# Designing a minibinder for a scytalone dehydratase-like protein

How can a small protein complement a site that mixes aromatic and aliphatic side chains with acidic groups and exposed backbone? It must cover the greasy surfaces without stranding polar groups away from water. The target posing this problem is a scytalone dehydratase-like domain-containing protein from *Aspergillus*.

Target: MSDPTIPLACQNLLHDWANCLDTKSWDRMPAIFAPKIDLDYSALGHVKATAVEPSVYIDRYSGPGQLGNPEIQSHHFVGACKWTRESESDVRVIFQIMAVHRRAPPDGGAAVFATGHGVNTMDFALIDGEWKIAAIKVGVLFMEGDFEGIFKA

Starting 74-residue binder: GPIEVALTARDARDAKLRLGLIGFHLGDDVIVRVPPSEDPEFLRQVRELVERFGFPSYFYDSEEEFEEFLRRNE

Folding the sequences together gives this model.
Amino acid sequence: MSDPTIPLACQNLLHDWANCLDTKSWDRMPAIFAPKIDLDYSALGHVKATAVEPSVYIDRYSGPGQLGNPEIQSHHFVGACKWTRESESDVRVIFQIMAVHRRAPPDGGAAVFATGHGVNTMDFALIDGEWKIAAIKVGVLFMEGDFEGIFKA
Amino acid sequence: GPIEVALTARDARDAKLRLGLIGFHLGDDVIVRVPPSEDPEFLRQVRELVERFGFPSYFYDSEEEFEEFLRRNE
């Protein structure tokens, strides 16, 4: 009988994922991921990536046009979580998320805000005795605010 | 190579929100692929939005070619 409990390590990895994004701790992020991860952005269009290096994810968000921009502050607020032990080596969470963004112009003008509301799925795998993030699926319910003003291309 | 994203939006307001989300989650290395539409004002608005966001884009004239793109990228 496999252990049906949810490891505390997986719950900490979910926290660490959000915290690394919000604190721009790009150097710490490789350690939370499996060597290969699945990324599912199908809610945004037909964009999936299977068994890619974590750097695909990290470089995407750490760039100057993204959360790597020091003018952009984020808060990935994780709400209710539905945890499932899929096997001895696999855990899944489906979680509510509110991703708040704030950008303050350098000249002291009014800050711009944009927030994404959604339900994400994260998969965790036990690899060499350690739990790691193995997959992320983005789910979008709705968006509010000025995403153009946050992420002008 | 750049990430290719199908922009399936009901109207220009929806397209703007989706383009913002694309920029947020996928960054700058994106090509936006727009399905055909028989509404020229919608297409004009989407072209203006895509240009303003700074995304390279491809606008399909044929529903069959767009559906083939979707199948190849599933």

Every structure and effect described here comes from computational prediction, not measurement. Each candidate carries substitutions in the binder and is compared with the baseline, the best design so far.

## 1. H25W

Binder His25 lies against target Tyr41, Leu44 and Val138 and hydrogen-bonds to Tyr61. Which is predicted to bind more strongly, H25W or the baseline?

The baseline, which stays. The candidate cannot be placed reliably on the target. Tryptophan is probably too bulky to reproduce histidine's fit and hydrogen bonding.

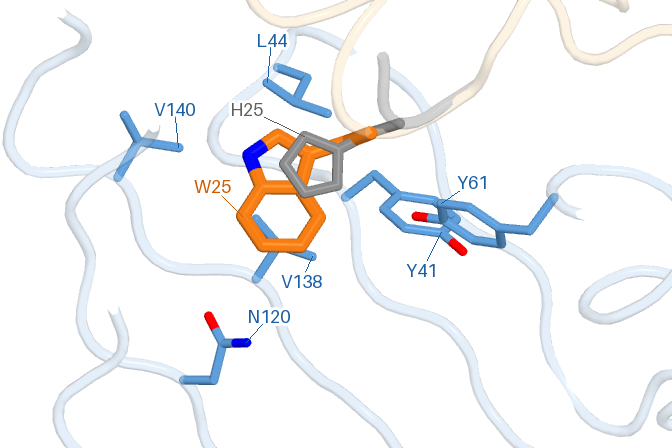
H25W, with the old side chain gray, the new one orange, and target residues including Tyr41, Leu44 and Tyr61 blue. The close-ups each come from a single predicted structure, whose polar contacts are dashed; a bond that most other predictions lack is treated as absent in the text.

## 2. L17N, G23R, I31E, P40E

Binder Leu17 grazes target Met143, and Gly23 bonds through its backbone to target Gln66. Ile31 and Pro40 make no lasting contact. Do these substitutions raise, lower or preserve predicted binding?

They raise it and enter the baseline. Asn17 rests on target Met143 and Arg23 adds contact with target Phe151, although binder Phe24 loses its backbone bond to Gln66. The added packing may explain the gain, but no substitution is isolated.

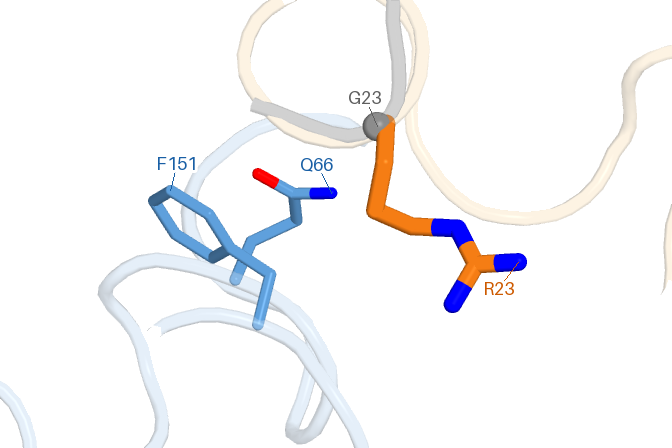
G23R beside target Gln66 and Phe151.

## 3. K16R

Binder Lys16 only brushes target Glu148. Which way does predicted affinity move with K16R?

Sharply upward, and the substitution is kept. Arg16 forms salt bridges with target Asp146 and Glu148, while neighboring Asn17 gains hydrogen bonds to the target backbone at Gly145 and Phe147. Arginine's broad charged group likely spans both acids and helps seat this helix.

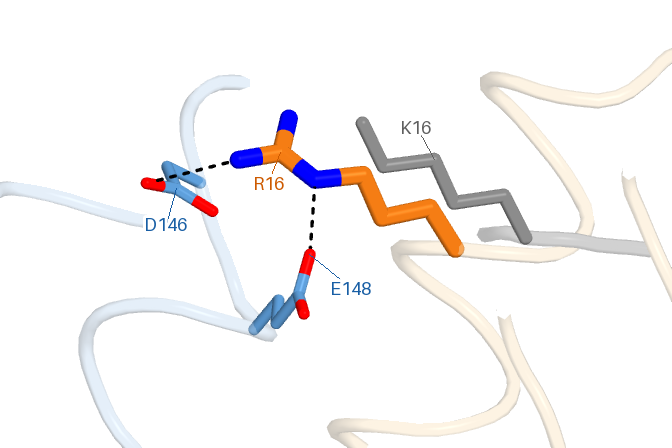
K16R with target Asp146 and Glu148.

## 4. V50A

Binder Val50, in the second helix, has no consistent target contact. How does V50A rank against the baseline?

The baseline is predicted to bind more strongly and remains. Ala50 also lacks contacts, so they do not explain the loss.

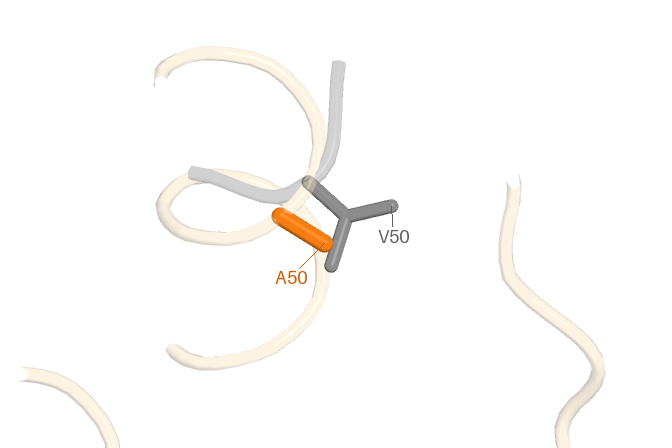
V50A, with no target residue near enough to draw.

## 5. T8L

Consider T8L, at a binder loop threonine that makes no lasting target contact. Does it raise, lower or preserve modelled binding?

It lowers it greatly and is dropped. Leu8 finds no partner. Binder Asn17 loses its bond to target Gly145, and packing shifts around binder Phe24 and His25, suggesting an indirect disturbance of the first helix.

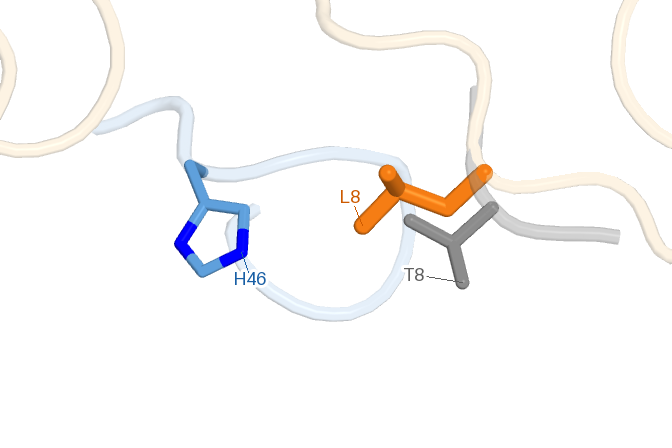
T8L near target His46.

## 6. N73L

Binder Asn73, in the third helix, lightly touches target His46. Where does computed affinity go with N73L?

Steeply downward, so Asn73 stays. Leucine only skims target Gly45 and Val47, while binder Val5 and Leu70 lose their packing on that loop. This edge may suit a small polar side chain better.

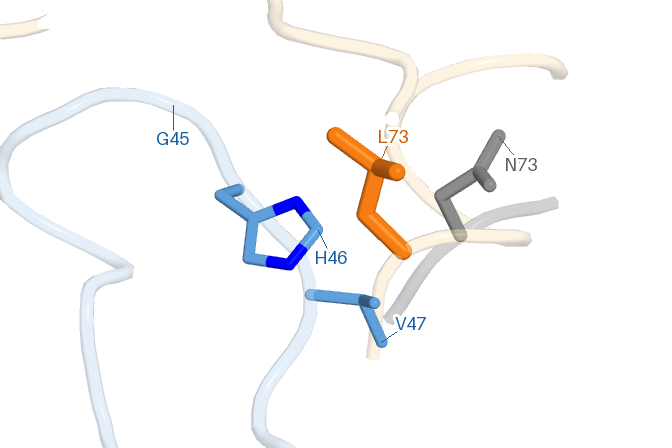
N73L beside target Gly45, His46 and Val47.

## 7. R13E, R33H, V50A

Binder Arg13, Arg33 and Val50 all lack persistent target contacts. Which should bind more strongly, this candidate or the baseline?

The candidate is predicted stronger and becomes the baseline. Glu13 grazes target Gly145, while His33 and Ala50 remain unengaged. Binder Glu4 gains a backbone pairing with target Val47, and Arg23 bonds to the backbone of target Phe151, though some strand packing is lost. Since V50A alone hurts, the benefit probably involves one or both of its companions.

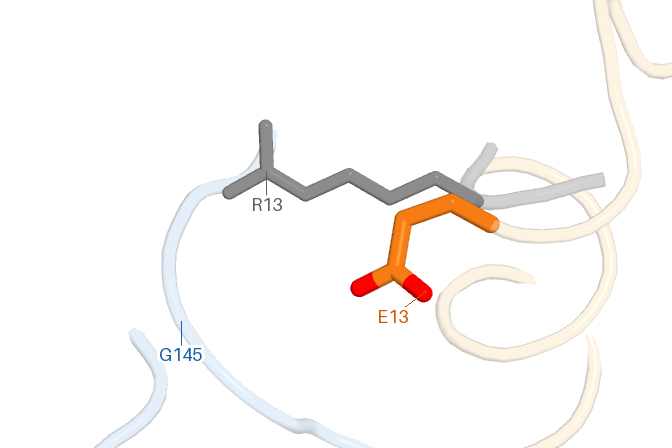
R13E near target Gly145.

## 8. F55Y

Binder Phe55 sits in a loop without regular target contact. Does F55Y raise, lower or preserve predicted binding?

It roughly preserves it, and the baseline stands. Tyr55 likewise finds no target partner, so its hydroxyl seems to add little.

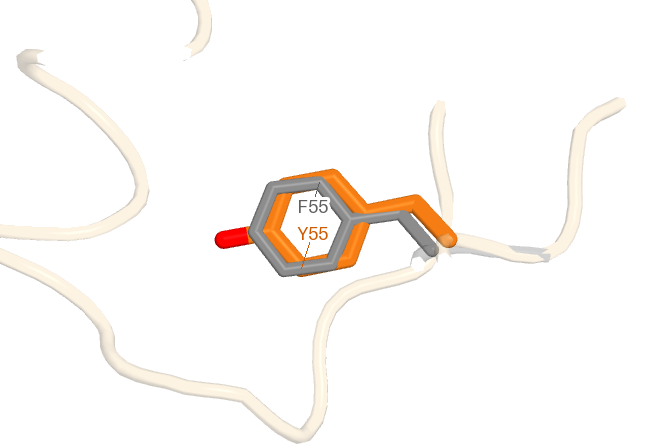
F55Y, with no target residue within drawing range.

## 9. V5Q, R16N, G20I, N73F

Binder Val5 and Asn73 contact target Gly45 and Val47, respectively. Arg16 bridges the two target acids, and Gly20 skims target Phe147, Glu148 and Phe151. Which way do these substitutions move expected affinity?

Far downward, and none is kept. No dependable complex emerges. Lost salt bridges and crowding at position 20 are plausible causes, but cannot be separated from the other changes.

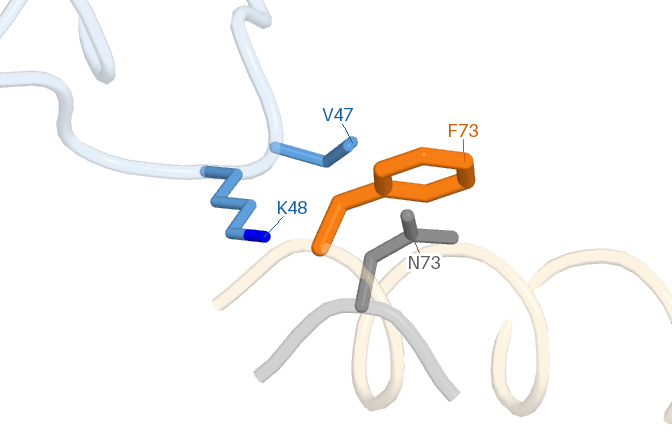
N73F near target Val47 and Lys48, with the candidate laid onto the earlier design's pose.

## 10. R23A

Binder Arg23 lies against target Phe151 and bonds to its backbone, while its own backbone bonds to target Gln66. Is R23A or the baseline the stronger predicted binder?

The baseline, which is retained. Ala23 keeps the Gln66 bond but loses both Phe151 interactions, which probably need a long side chain with a hydrogen-bond donor.

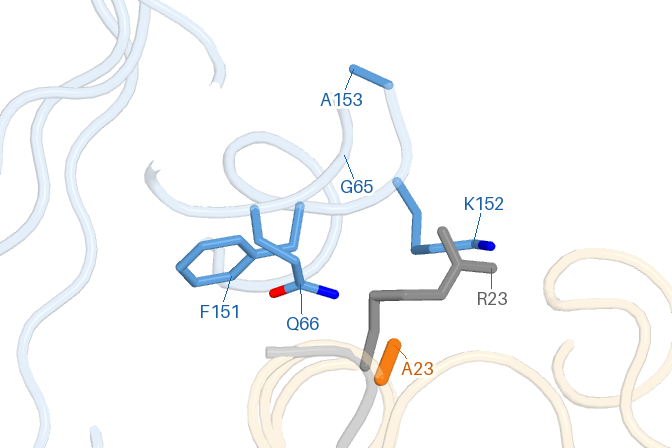
R23A with target residues including Gln66 and Phe151.

## 11. R52K

Binder Arg52 forms a salt bridge with target Glu148, close to the target's like-charged Lys152. Does R52K raise, lower or preserve computed binding?

It lowers it substantially, so Arg52 stays. Lys52 touches Glu148 without a salt bridge, and binder Glu4 and Asn17 lose their bonds to the target backbone. Arginine's reach and geometry apparently matter beyond its charge.

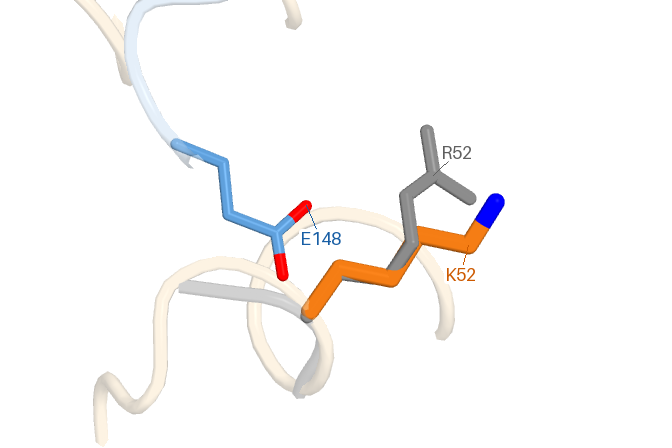
R52K beside target Glu148, with the old binder laid onto the new pose.

## 12. E13T, N17H, F24S, N73M

Binder Glu13 brushes target Gly145, Asn17 bonds to target Gly145 and Phe147, and Asn73 touches target Val47. Phe24 nestles among target Tyr61, Gln66, Leu67 and Phe151. In which direction does predicted affinity move?

Strongly downward, leaving the baseline unchanged. Ser24 retains only Phe151, and His17 touches target Met143 without the backbone bonds. Thr13 loses contact and Met73 meets target Lys48. Losing aromatic packing and hydrogen bonds likely contributes, in unknown proportions.

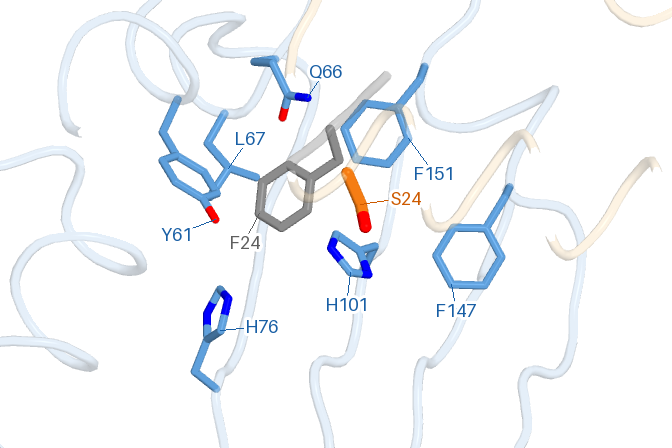
F24S amid target residues including Tyr61, Gln66, Leu67 and Phe151.

## 13. R16N, L21I, F24V, L26I

Binder Arg16 pairs with the target acids, and Leu21 contacts target Leu44, Met143 and Phe147. Phe24 lies by target Tyr61 and Phe151, and Leu26 meets target Tyr41. Does the candidate or the baseline rank higher?

The baseline is predicted to bind far more strongly and stays. The candidate has no reliable placement. It removes Arg16's charge and adds three beta-branched residues, which may fit the helix and its nonpolar partners poorly.

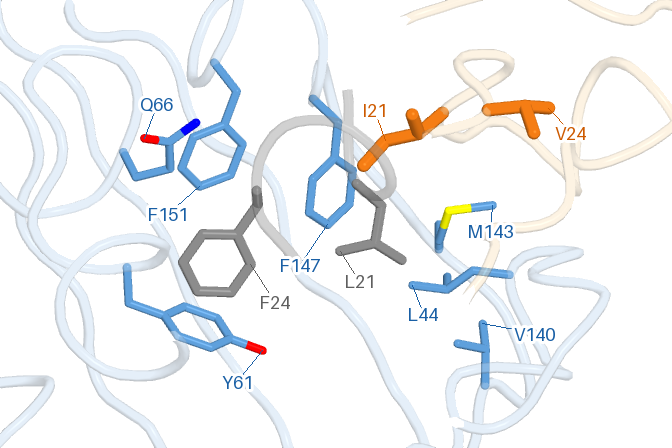
L21I and F24V laid onto the earlier design's pose, near target residues including Leu44, Tyr61, Met143 and Phe151.

## 14. T8L

Consider T8L on the present baseline, where Thr8 still lacks a stable target contact. Does it raise, lower or preserve predicted binding?

It raises it and is adopted. Leu8 only grazes target His46, but binder Val5, Ala6 and Leu21 gain packing on target Val47, Gly45 and Val140, respectively, as Glu4's backbone pairing and some other contacts disappear. The reversal from candidate 5 suggests dependence on the intervening R13E, R33H and V50A background.

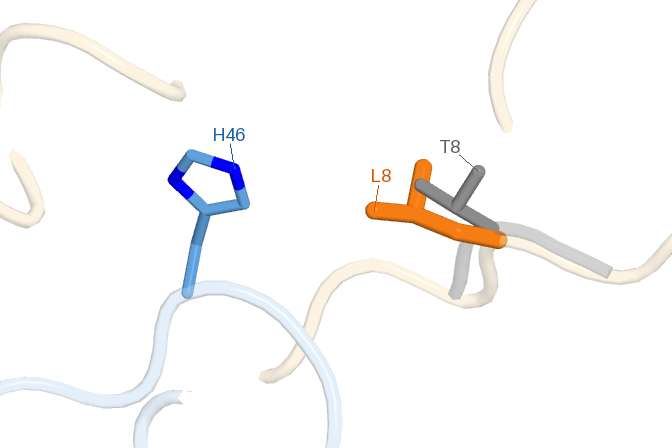
T8L beside target His46.

## 15. V5D, L8A, R23E

Binder Val5 covers target Gly45 and Val47, Leu8 brushes target His46, and Arg23 engages target Gln66 and Phe151. Where do these substitutions take modelled affinity?

Far downward, and they are discarded. The candidate's placement is uncertain. Aspartate may be costly against a nonpolar patch, and glutamate cannot donate arginine's hydrogen bond, but neither is tested alone.

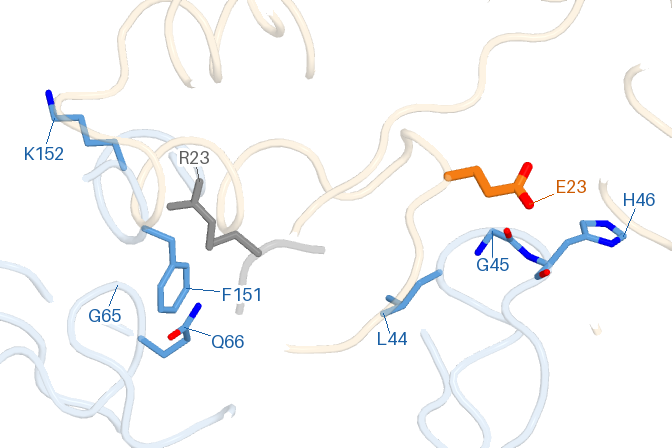
R23E laid onto the earlier design's pose, with target residues including Gln66, Phe151 and Lys152.

## 16. A6V, L8N, R16K, N17Q

Binder Ala6 pairs backbones with target Gly45, and Leu8 skims target His46. Arg16 and Asn17 hold the target stretch from Gly145 to Glu148. Which is predicted to bind more strongly, candidate or baseline?

The baseline, which is kept. Val6 preserves the backbone bond, but Asn8 loses contact, Lys16 scarcely reaches the acids, and Gln17 bonds to Gly145 without Phe147. Weaker polar anchoring is a likely contributor, consistent with candidate 3.

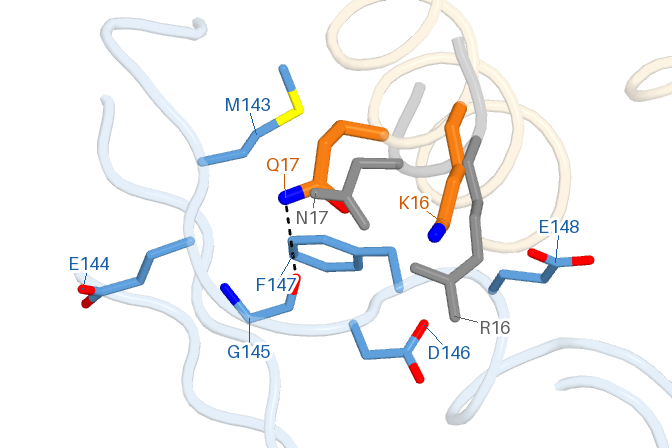
N17Q and R16K along target Met143 through Glu148.

## What this target wants

The best design is candidate 14, predicted to bind far more strongly than the start. It carries T8L, R13E, K16R, L17N, G23R, I31E, R33H, P40E and V50A.

Final binder: GPIEVALLARDAEDARNRLGLIRFHLGDDVEVHVPPSEDEEFLRQVRELAERFGFPSYFYDSEEEFEEFLRRNE

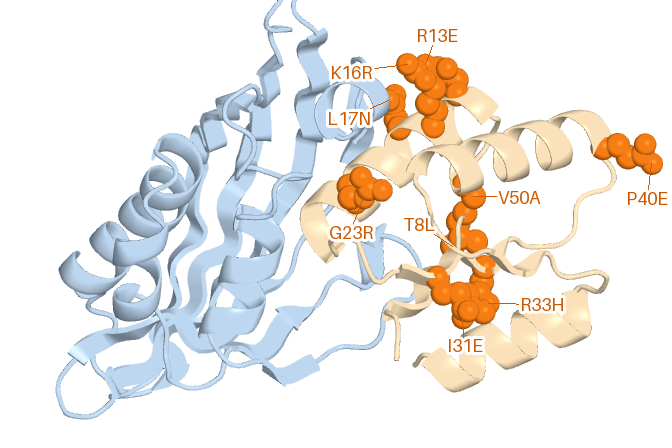
The final complex, with the target pale blue, the binder pale orange, and side chains that differ from the start as orange spheres.

The predictions favor a first helix that presents nonpolar Leu21, Phe24 and Leu26 to the target's greasy surface, with His25 hydrogen-bonding to target Tyr61. Around this center, they favor arginine at binder position 16 for target Asp146 and Glu148, at 52 for Glu148, and at 23 for Phe151. Binder Asn17 supplies a compact amide for the target backbone, while binder Val5, Ala6, Leu70 and Asn73 line the target loop from Gly45 to Lys48.

They disfavor lysine at 16 or 52, alanine at 23, tryptophan at 25 and leucine at 73, as well as the tested combinations that shrink Phe24. Positions with little direct contact also matter: Leu8 is favored in only one of two backgrounds, so such substitutions need reassessing as the binder changes.